# A nanobody against a Methylocystaceae aldolase

Our target was an aldolase from Methylocystaceae, possibly a single domain of it.

Target sequence: MFETRERAEEAKYVHQRDVAFHVRALRDRMFGRWAARLMGMRNEAVEHYARYLAVSDIDGDDGQLIMVVRENLADFGVVGHRASEGRLRRKLERFHDIARTHLGATP

Starting nanobody, numbered sequentially along the chain: QVQLAESGGGLVQPGGSLRLSCSASGGFESIKYVGWYRQAPGKQRELVASILTGRGTYTNYADSVKGRFTISRDNVEKRVYLEMNNLKPEDTAVYYCNAVYLTTEYWGQGTQVTVSS

Here is the predicted structure of the unmutated complex.
Amino acid sequence: MFETRERAEEAKYVHQRDVAFHVRALRDRMFGRWAARLMGMRNEAVEHYARYLAVSDIDGDDGQLIMVVRENLADFGVVGHRASEGRLRRKLERFHDIARTHLGATP
Amino acid sequence: QVQLAESGGGLVQPGGSLRLSCSASGGFESIKYVGWYRQAPGKQRELVASILTGRGTYTNYADSVKGRFTISRDNVEKRVYLEMNNLKPEDTAVYYCNAVYLTTEYWGQGTQVTVSS
């Protein structure tokens, strides 16, 4: 009896962690594609950047992720309001919501 | 304006090697993305390899060239290289350097690579 309850709680915890990981991975790909296009990339270059960004998000620190994207945007000449921390954070949050809905709405 | 120049193309036997080089007329330090594309007669242009330089260096390759081709960037020489080993007739194409500088995409004129006996 108590072992079955413990297994159920462990399974729930593992499932929730797996969903969160996949949501962040999808979010980062969408965020990366959006940023790449803003930098002037087209076609396969957009996917290259998206994969690069996902690799850069090792620690799962959104502040660091935004900093990386801001540095890349600046390197490509995208500065000011278009590249502000606030704008990037709002975009990241929007992509997070989209990713969550997609993965949660696809049983 | 940036102008890209490719060099190192030529005729080579199957199994041979070539190293392509891409340089820019200016602004190399601000070029963080460089791609090598190729186009064979009657085919669409395809991405062969690309390099992105940011906090680190990240490379990407088409499946057909993985393990045979290597892209690299030399900031001292201000060039991006495509080292092509174990060349096959299927690699015959015009190879183009592609870069993004200040949100604008630039292309070189292309260099011919021919792999034939």

All the structures and binding effects here were computed rather than measured, and they may be mistaken.

## 1. Leu102Arg

Upon Leu102Arg, in the binder's CDR3, the complex was predicted to form about as readily. Leucine had only grazed the target's Phe76 and Gly77, and arginine grazed Phe76, so there was probably little to lose. The starting sequence remained our working design.

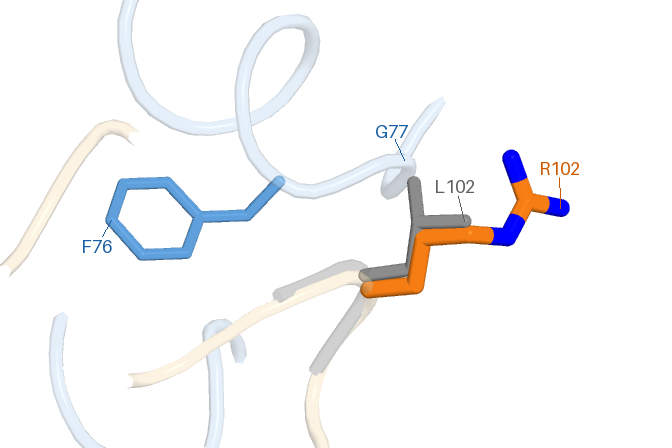
Leu102Arg beside Phe76 and Gly77, with the old side chain in gray, the new one in orange and target residues in blue. In every panel, a dashed line is a polar contact in that particular model; some don't hold up in repeat predictions, and the text doesn't count them.

## 2. Leu52Gln

The CDR2 edit Leu52Gln came out as strongly destabilizing for predicted binding. Leucine had rested against the target's Tyr49, Tyr52 and Phe76, whereas the variant could not be placed reliably. Presumably a polar amide was a poor partner for those aromatic rings.

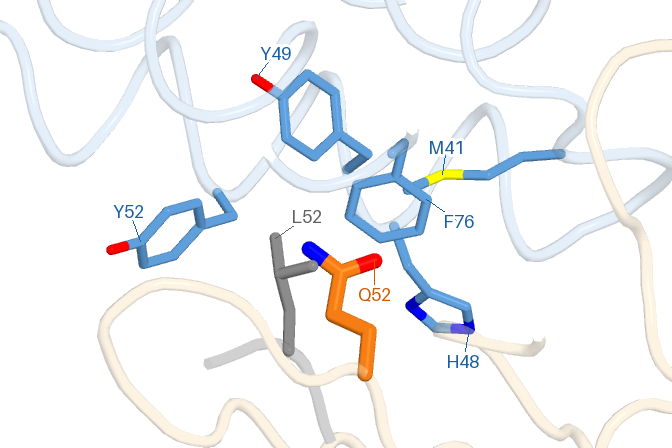
Leu52Gln with the target's Met41, His48, Tyr49, Tyr52 and Phe76.

## 3. Ser50Ala

Introducing Ser50Ala into CDR2 sharply lowered the predicted affinity. The serine had hydrogen-bonded to the target's His48, and without its hydroxyl we got no trustworthy binding mode. That suggested this small polar contact mattered a good deal.

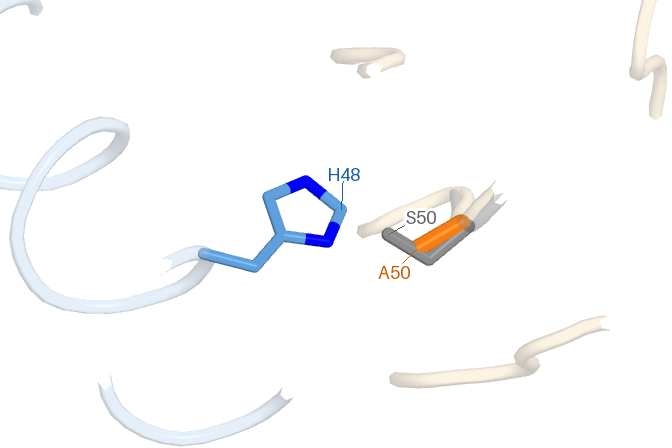
Ser50Ala, laid onto the earlier design's pose, with the target's His48.

## 4. Tyr33His

With Tyr33His, in CDR1, the modelled complex formed far less readily. Tyrosine had lain against the target's Met41, Ala45 and Phe76, while the variant's position was uncertain. The smaller, more polar ring may have covered that nonpolar patch poorly.

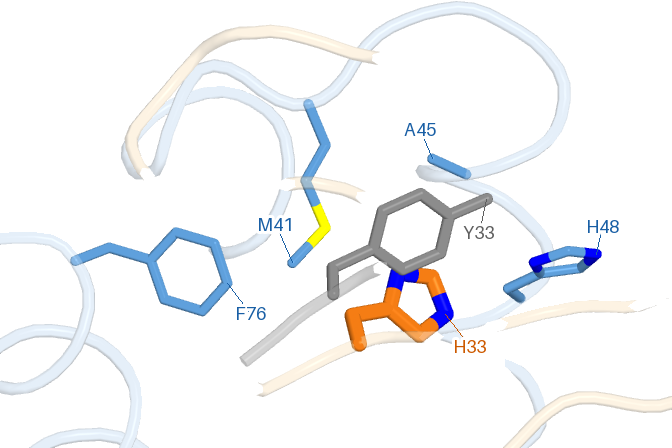
Tyr33His with the target's Met41, Ala45, His48 and Phe76.

## 5. Arg55Tyr

For Arg55Tyr, in CDR2, the computed verdict was roughly neutral. A salt bridge to the target's Glu71 gave way to a light touch on its Tyr52. You might have expected a penalty, but the bridge was apparently dispensable. With nothing gained, we kept arginine.

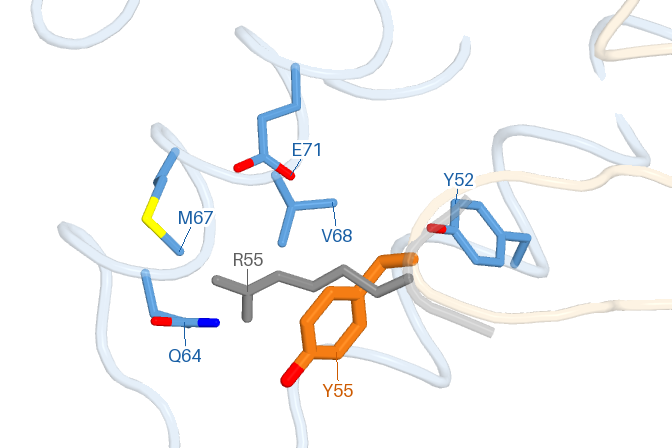
Arg55Tyr with the target's Tyr52, Gln64, Met67, Val68 and Glu71.

## 6. Tyr58Phe

Putting Tyr58Phe into CDR2 raised the predicted affinity. Tyrosine had leaned on the target's Tyr52, and phenylalanine reached His48 and Arg51 as well. Shedding the hydroxyl perhaps let the ring settle more closely against that helix. This variant became the working design.

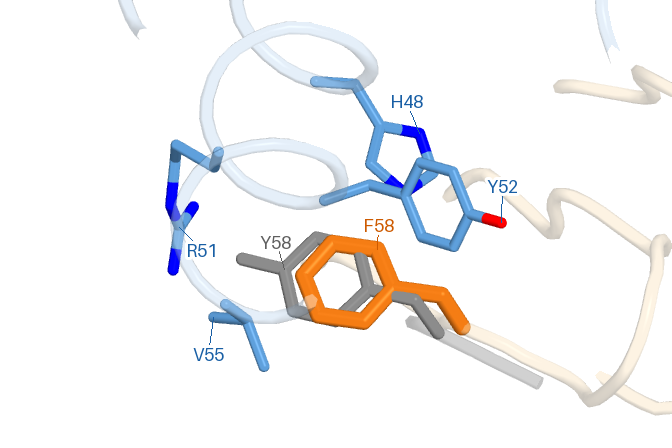
Tyr58Phe with the target's His48, Arg51, Tyr52 and Val55.

## 7. Tyr33Lys

Upon Tyr33Lys, the complex was expected to form much less readily. In the working design, this CDR1 tyrosine contacted the target's Met41, Ala45, His48 and Phe76, but lysine left us without a dependable pose. Like histidine, it probably lacked the broad hydrophobic face this patch favored.

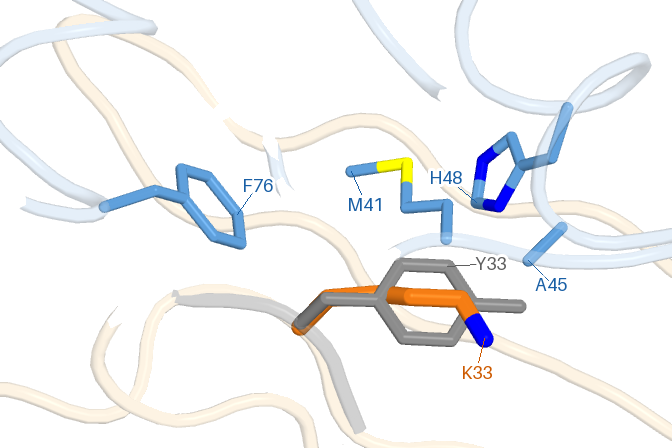
Tyr33Lys, laid onto the earlier design's pose, with the target's Met41, Ala45, His48 and Phe76.

## 8. Ser50Glu

Ser50Glu was judged heavily destabilizing for modelled binding. Serine's hydrogen bond to the target's His48 was replaced by no arrangement we could trust. Glutamate can accept hydrogen bonds, so polarity alone seemed insufficient. Taken with alanine, this pointed to a need for a small side chain bearing a hydroxyl.

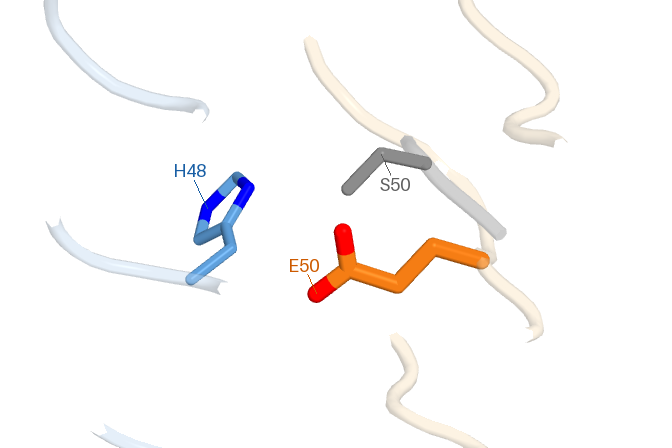
Ser50Glu with the target's His48.

## 9. Leu102Arg

Introducing Leu102Arg, now alongside the binder's Phe58, left the predicted affinity about where it was. Both side chains merely brushed the target's Phe76 and Gly77, as you would expect at the rim of an interface. Leucine stayed.

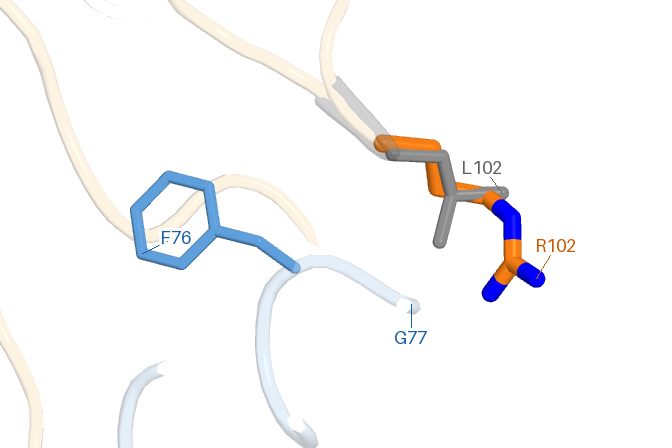
Leu102Arg with the target's Phe76 and Gly77.

## 10. Val100Ile

With Val100Ile, in CDR3, the complex was predicted to form more readily. Both residues sat against the target's Gly40, Met41 and Phe76, so no new partner explained the gain. The extra carbon may simply have filled the space better. We carried Ile100 forward.

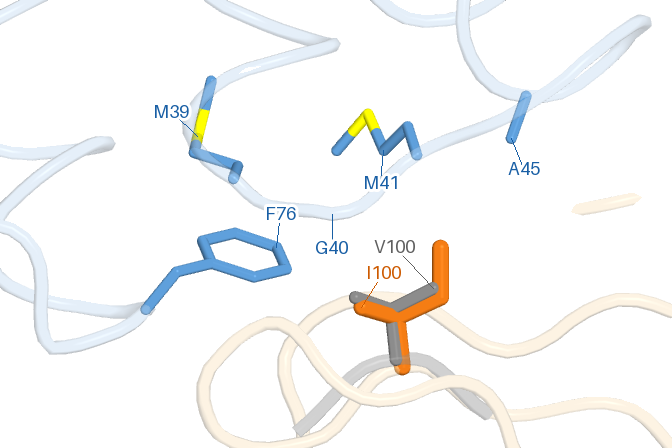
Val100Ile with the target's Met39, Gly40, Met41, Ala45 and Phe76.

## 11. Phe58Ile

The computed verdict on Phe58Ile was severely destabilizing. By now, phenylalanine lay along the target's His48, Arg51, Tyr52 and Val55, with a hydrogen bond to His48 involving the backbone. Isoleucine retained only Tyr52, and the binder's Tyr33 lost touch with His48 too. A flat ring seemed to matter here, beyond hydrophobicity alone.

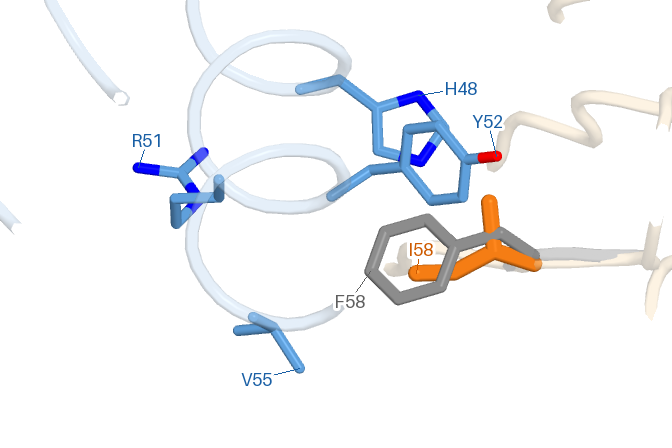
Phe58Ile with the target's His48, Arg51, Tyr52 and Val55.

## 12. Leu52Phe

Bringing Leu52Phe into CDR2 increased the expected affinity. Phenylalanine kept leucine's contacts with the target's Tyr49, Tyr52 and Phe76, and added Met41, His48 and Asn72. Elsewhere, the binder's Arg55 gained a backbone hydrogen bond with target Tyr52, and its Leu102 settled onto Phe76 while its Tyr33 lost that contact.

Recall how glutamine fared: this aromatic pocket appeared to reward nonpolar bulk. Phe52 joined the working design.

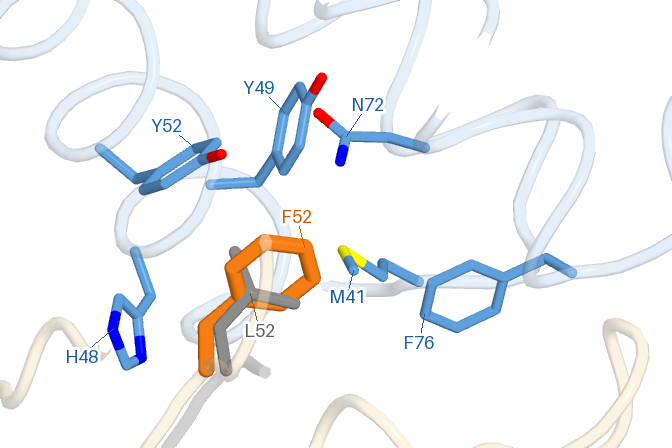
Leu52Phe with the target's Met41, His48, Tyr49, Tyr52, Asn72 and Phe76.

## 13. Leu102Arg

Upon Leu102Arg in this background, the modelled complex formed about as readily. Leucine now rested properly on the target's Phe76, whereas arginine only skimmed Phe76 and Gly77. Even that closer contact apparently contributed little, and we left the working design alone.

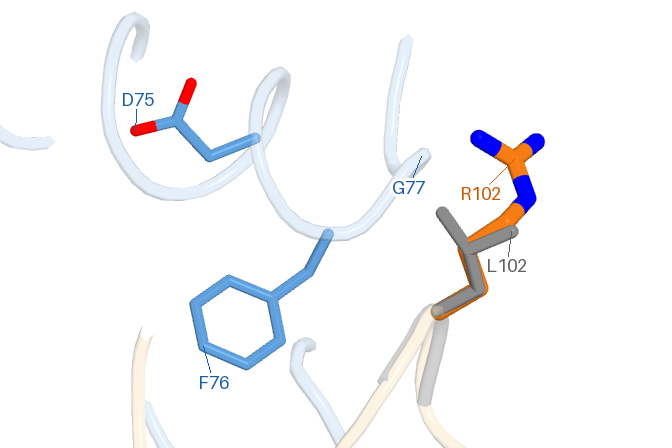
Leu102Arg with the target's Asp75, Phe76 and Gly77.

## 14. Gly54Val

Gly54Val, in CDR2, was predicted to destabilize binding. Glycine had scarcely met the target's Tyr52 and Asn72, while valine pressed on Tyr52 and Asp75, and the binder's Tyr33 regained Phe76. But the binder's Arg55 lost both its backbone hydrogen bond with Tyr52 and its contact with Val68, and its Phe58 lost Val55. The branched side chain may have pushed the loop out of position, so we kept glycine.

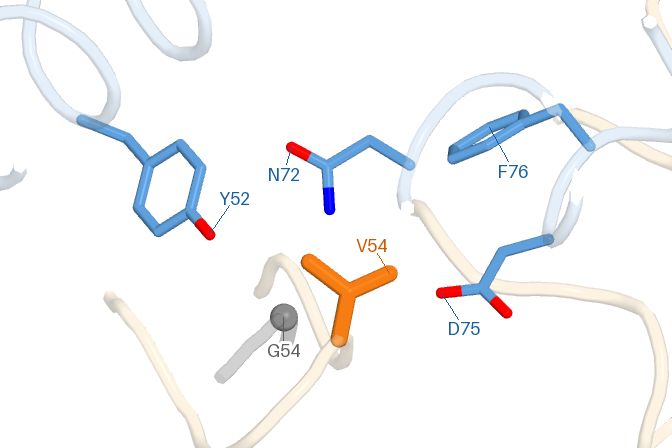
Gly54Val with the target's Tyr52, Asn72, Asp75 and Phe76.

## 15. Thr103Asn

Introducing Thr103Asn into CDR3 greatly reduced the computed affinity. Asparagine kept threonine's contact with the target's Met39 and added hydrogen bonds to the backbones of Leu38, Met39 and Phe76. The binder's Tyr33 also regained Phe76, and its Leu47 made a backbone hydrogen bond with Glu44.

Over in CDR2, however, Phe52 lost the target's His48, and Arg55 lost its hold on the target's Tyr52 and Val68. Perhaps the binder shifted at that loop's expense, though the contacts did not fully explain so large a drop.

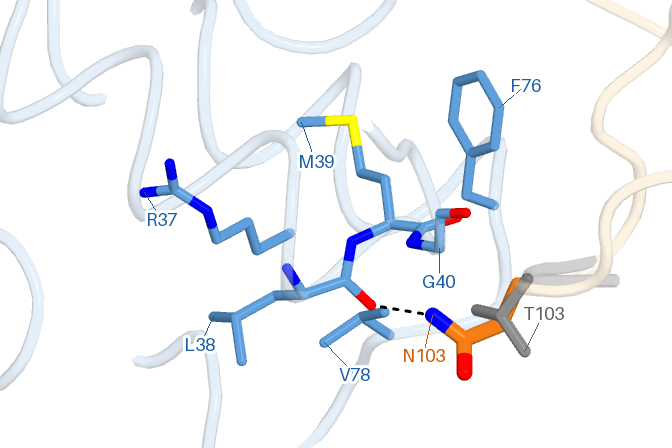
Thr103Asn with the target's Arg37, Leu38, Met39, Gly40, Phe76 and Val78.

## 16. Gly56Ile

With Gly56Ile, in CDR2, the complex was expected to form more readily. Glycine had made no lasting contact, and isoleucine lay against the target's Tyr52. Unlike valine at binder position 54, it cost no contacts elsewhere, so there was probably room for added nonpolar surface. Ile56 entered the working design.

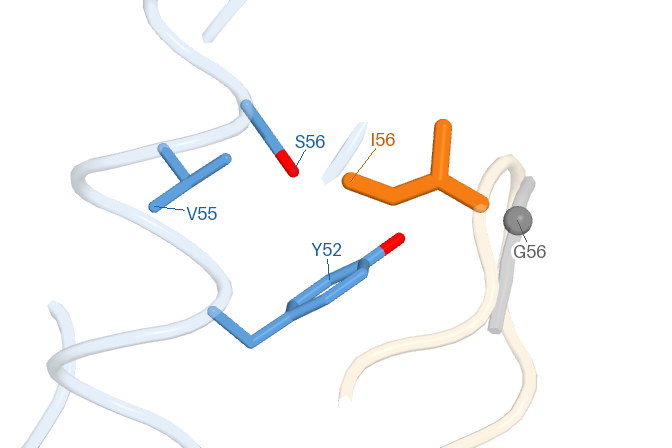
Gly56Ile with the target's Tyr52, Val55 and Ser56.

## 17. Ser30His

Ser30His, in CDR1, came out about neutral for predicted binding. Serine and histidine each made only glancing contact with the target's Asp75, which suggested a tolerant, peripheral position. We retained serine.

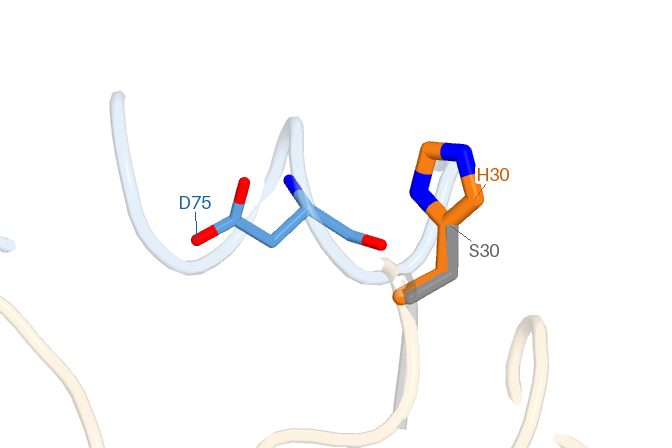
Ser30His with the target's Asp75.

## 18. Ser30Asn

Placing Ser30Asn in the binder kept the modelled affinity much the same. Asparagine turned serine's faint touch on the target's Asp75 into a hydrogen bond to its backbone. At an exposed edge, such a bond may do little more than replace one with water. Serine stayed again.

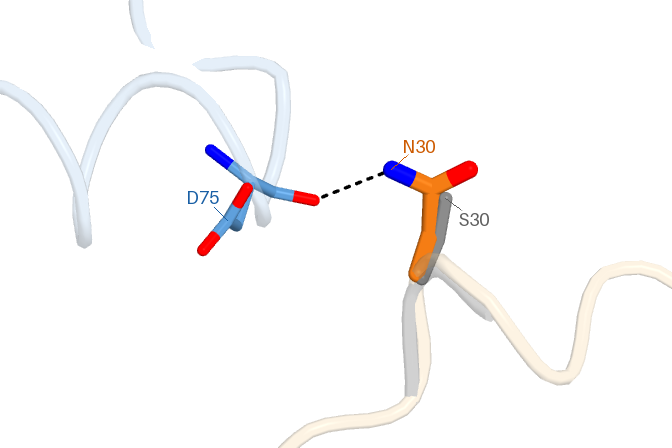
Ser30Asn with the target's Asp75.

## What the predictions favored

The best design combined Tyr58Phe, Val100Ile, Leu52Phe and Gly56Ile. It was predicted to bind far better than the starting nanobody, with a confidently modelled interface.

Final sequence: QVQLAESGGGLVQPGGSLRLSCSASGGFESIKYVGWYRQAPGKQRELVASIFTGRITFTNYADSVKGRFTISRDNVEKRVYLEMNNLKPEDTAVYYCNAIYLTTEYWGQGTQVTVSS

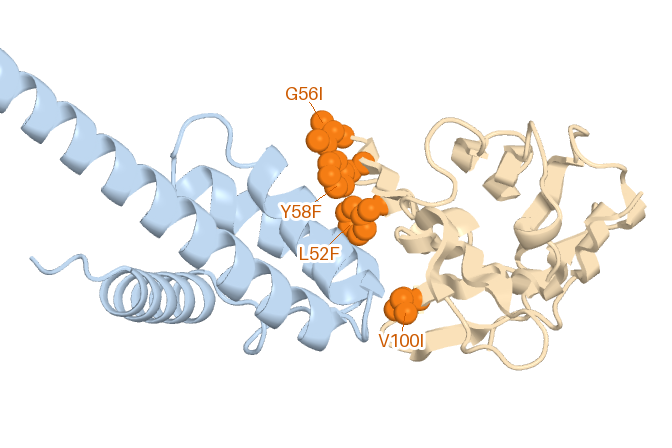
The whole final complex, with the target in pale blue, the binder in pale orange and the side chains that differ from the start as orange spheres.

So what did this target want? The predictions favored aromatic and nonpolar side chains over its His48, Tyr49, Tyr52 and Phe76. On the binder, that meant phenylalanine at 52 to fill the pocket, phenylalanine at 58 along the helix, and tyrosine at 33. Isoleucine suited position 56, against the target's Tyr52, and position 100, against its Gly40, Met41 and Phe76.

Among the binder's smaller residues, the models preferred Ser50 for its hydrogen bond to target His48, Gly54 within CDR2, and Thr103 beside target Met39. Binder positions 30, 55 and 102 tolerated the edits tried. Its Lys32, Leu47 and Asn60 also made contacts but went untested.

The predictions argued against histidine or lysine at binder position 33, alanine or glutamate at 50, glutamine at 52, and losing the ring at 58. They also warned against buying new contacts at the cost of CDR2's existing fit, as valine at 54 and asparagine at 103 appeared to do.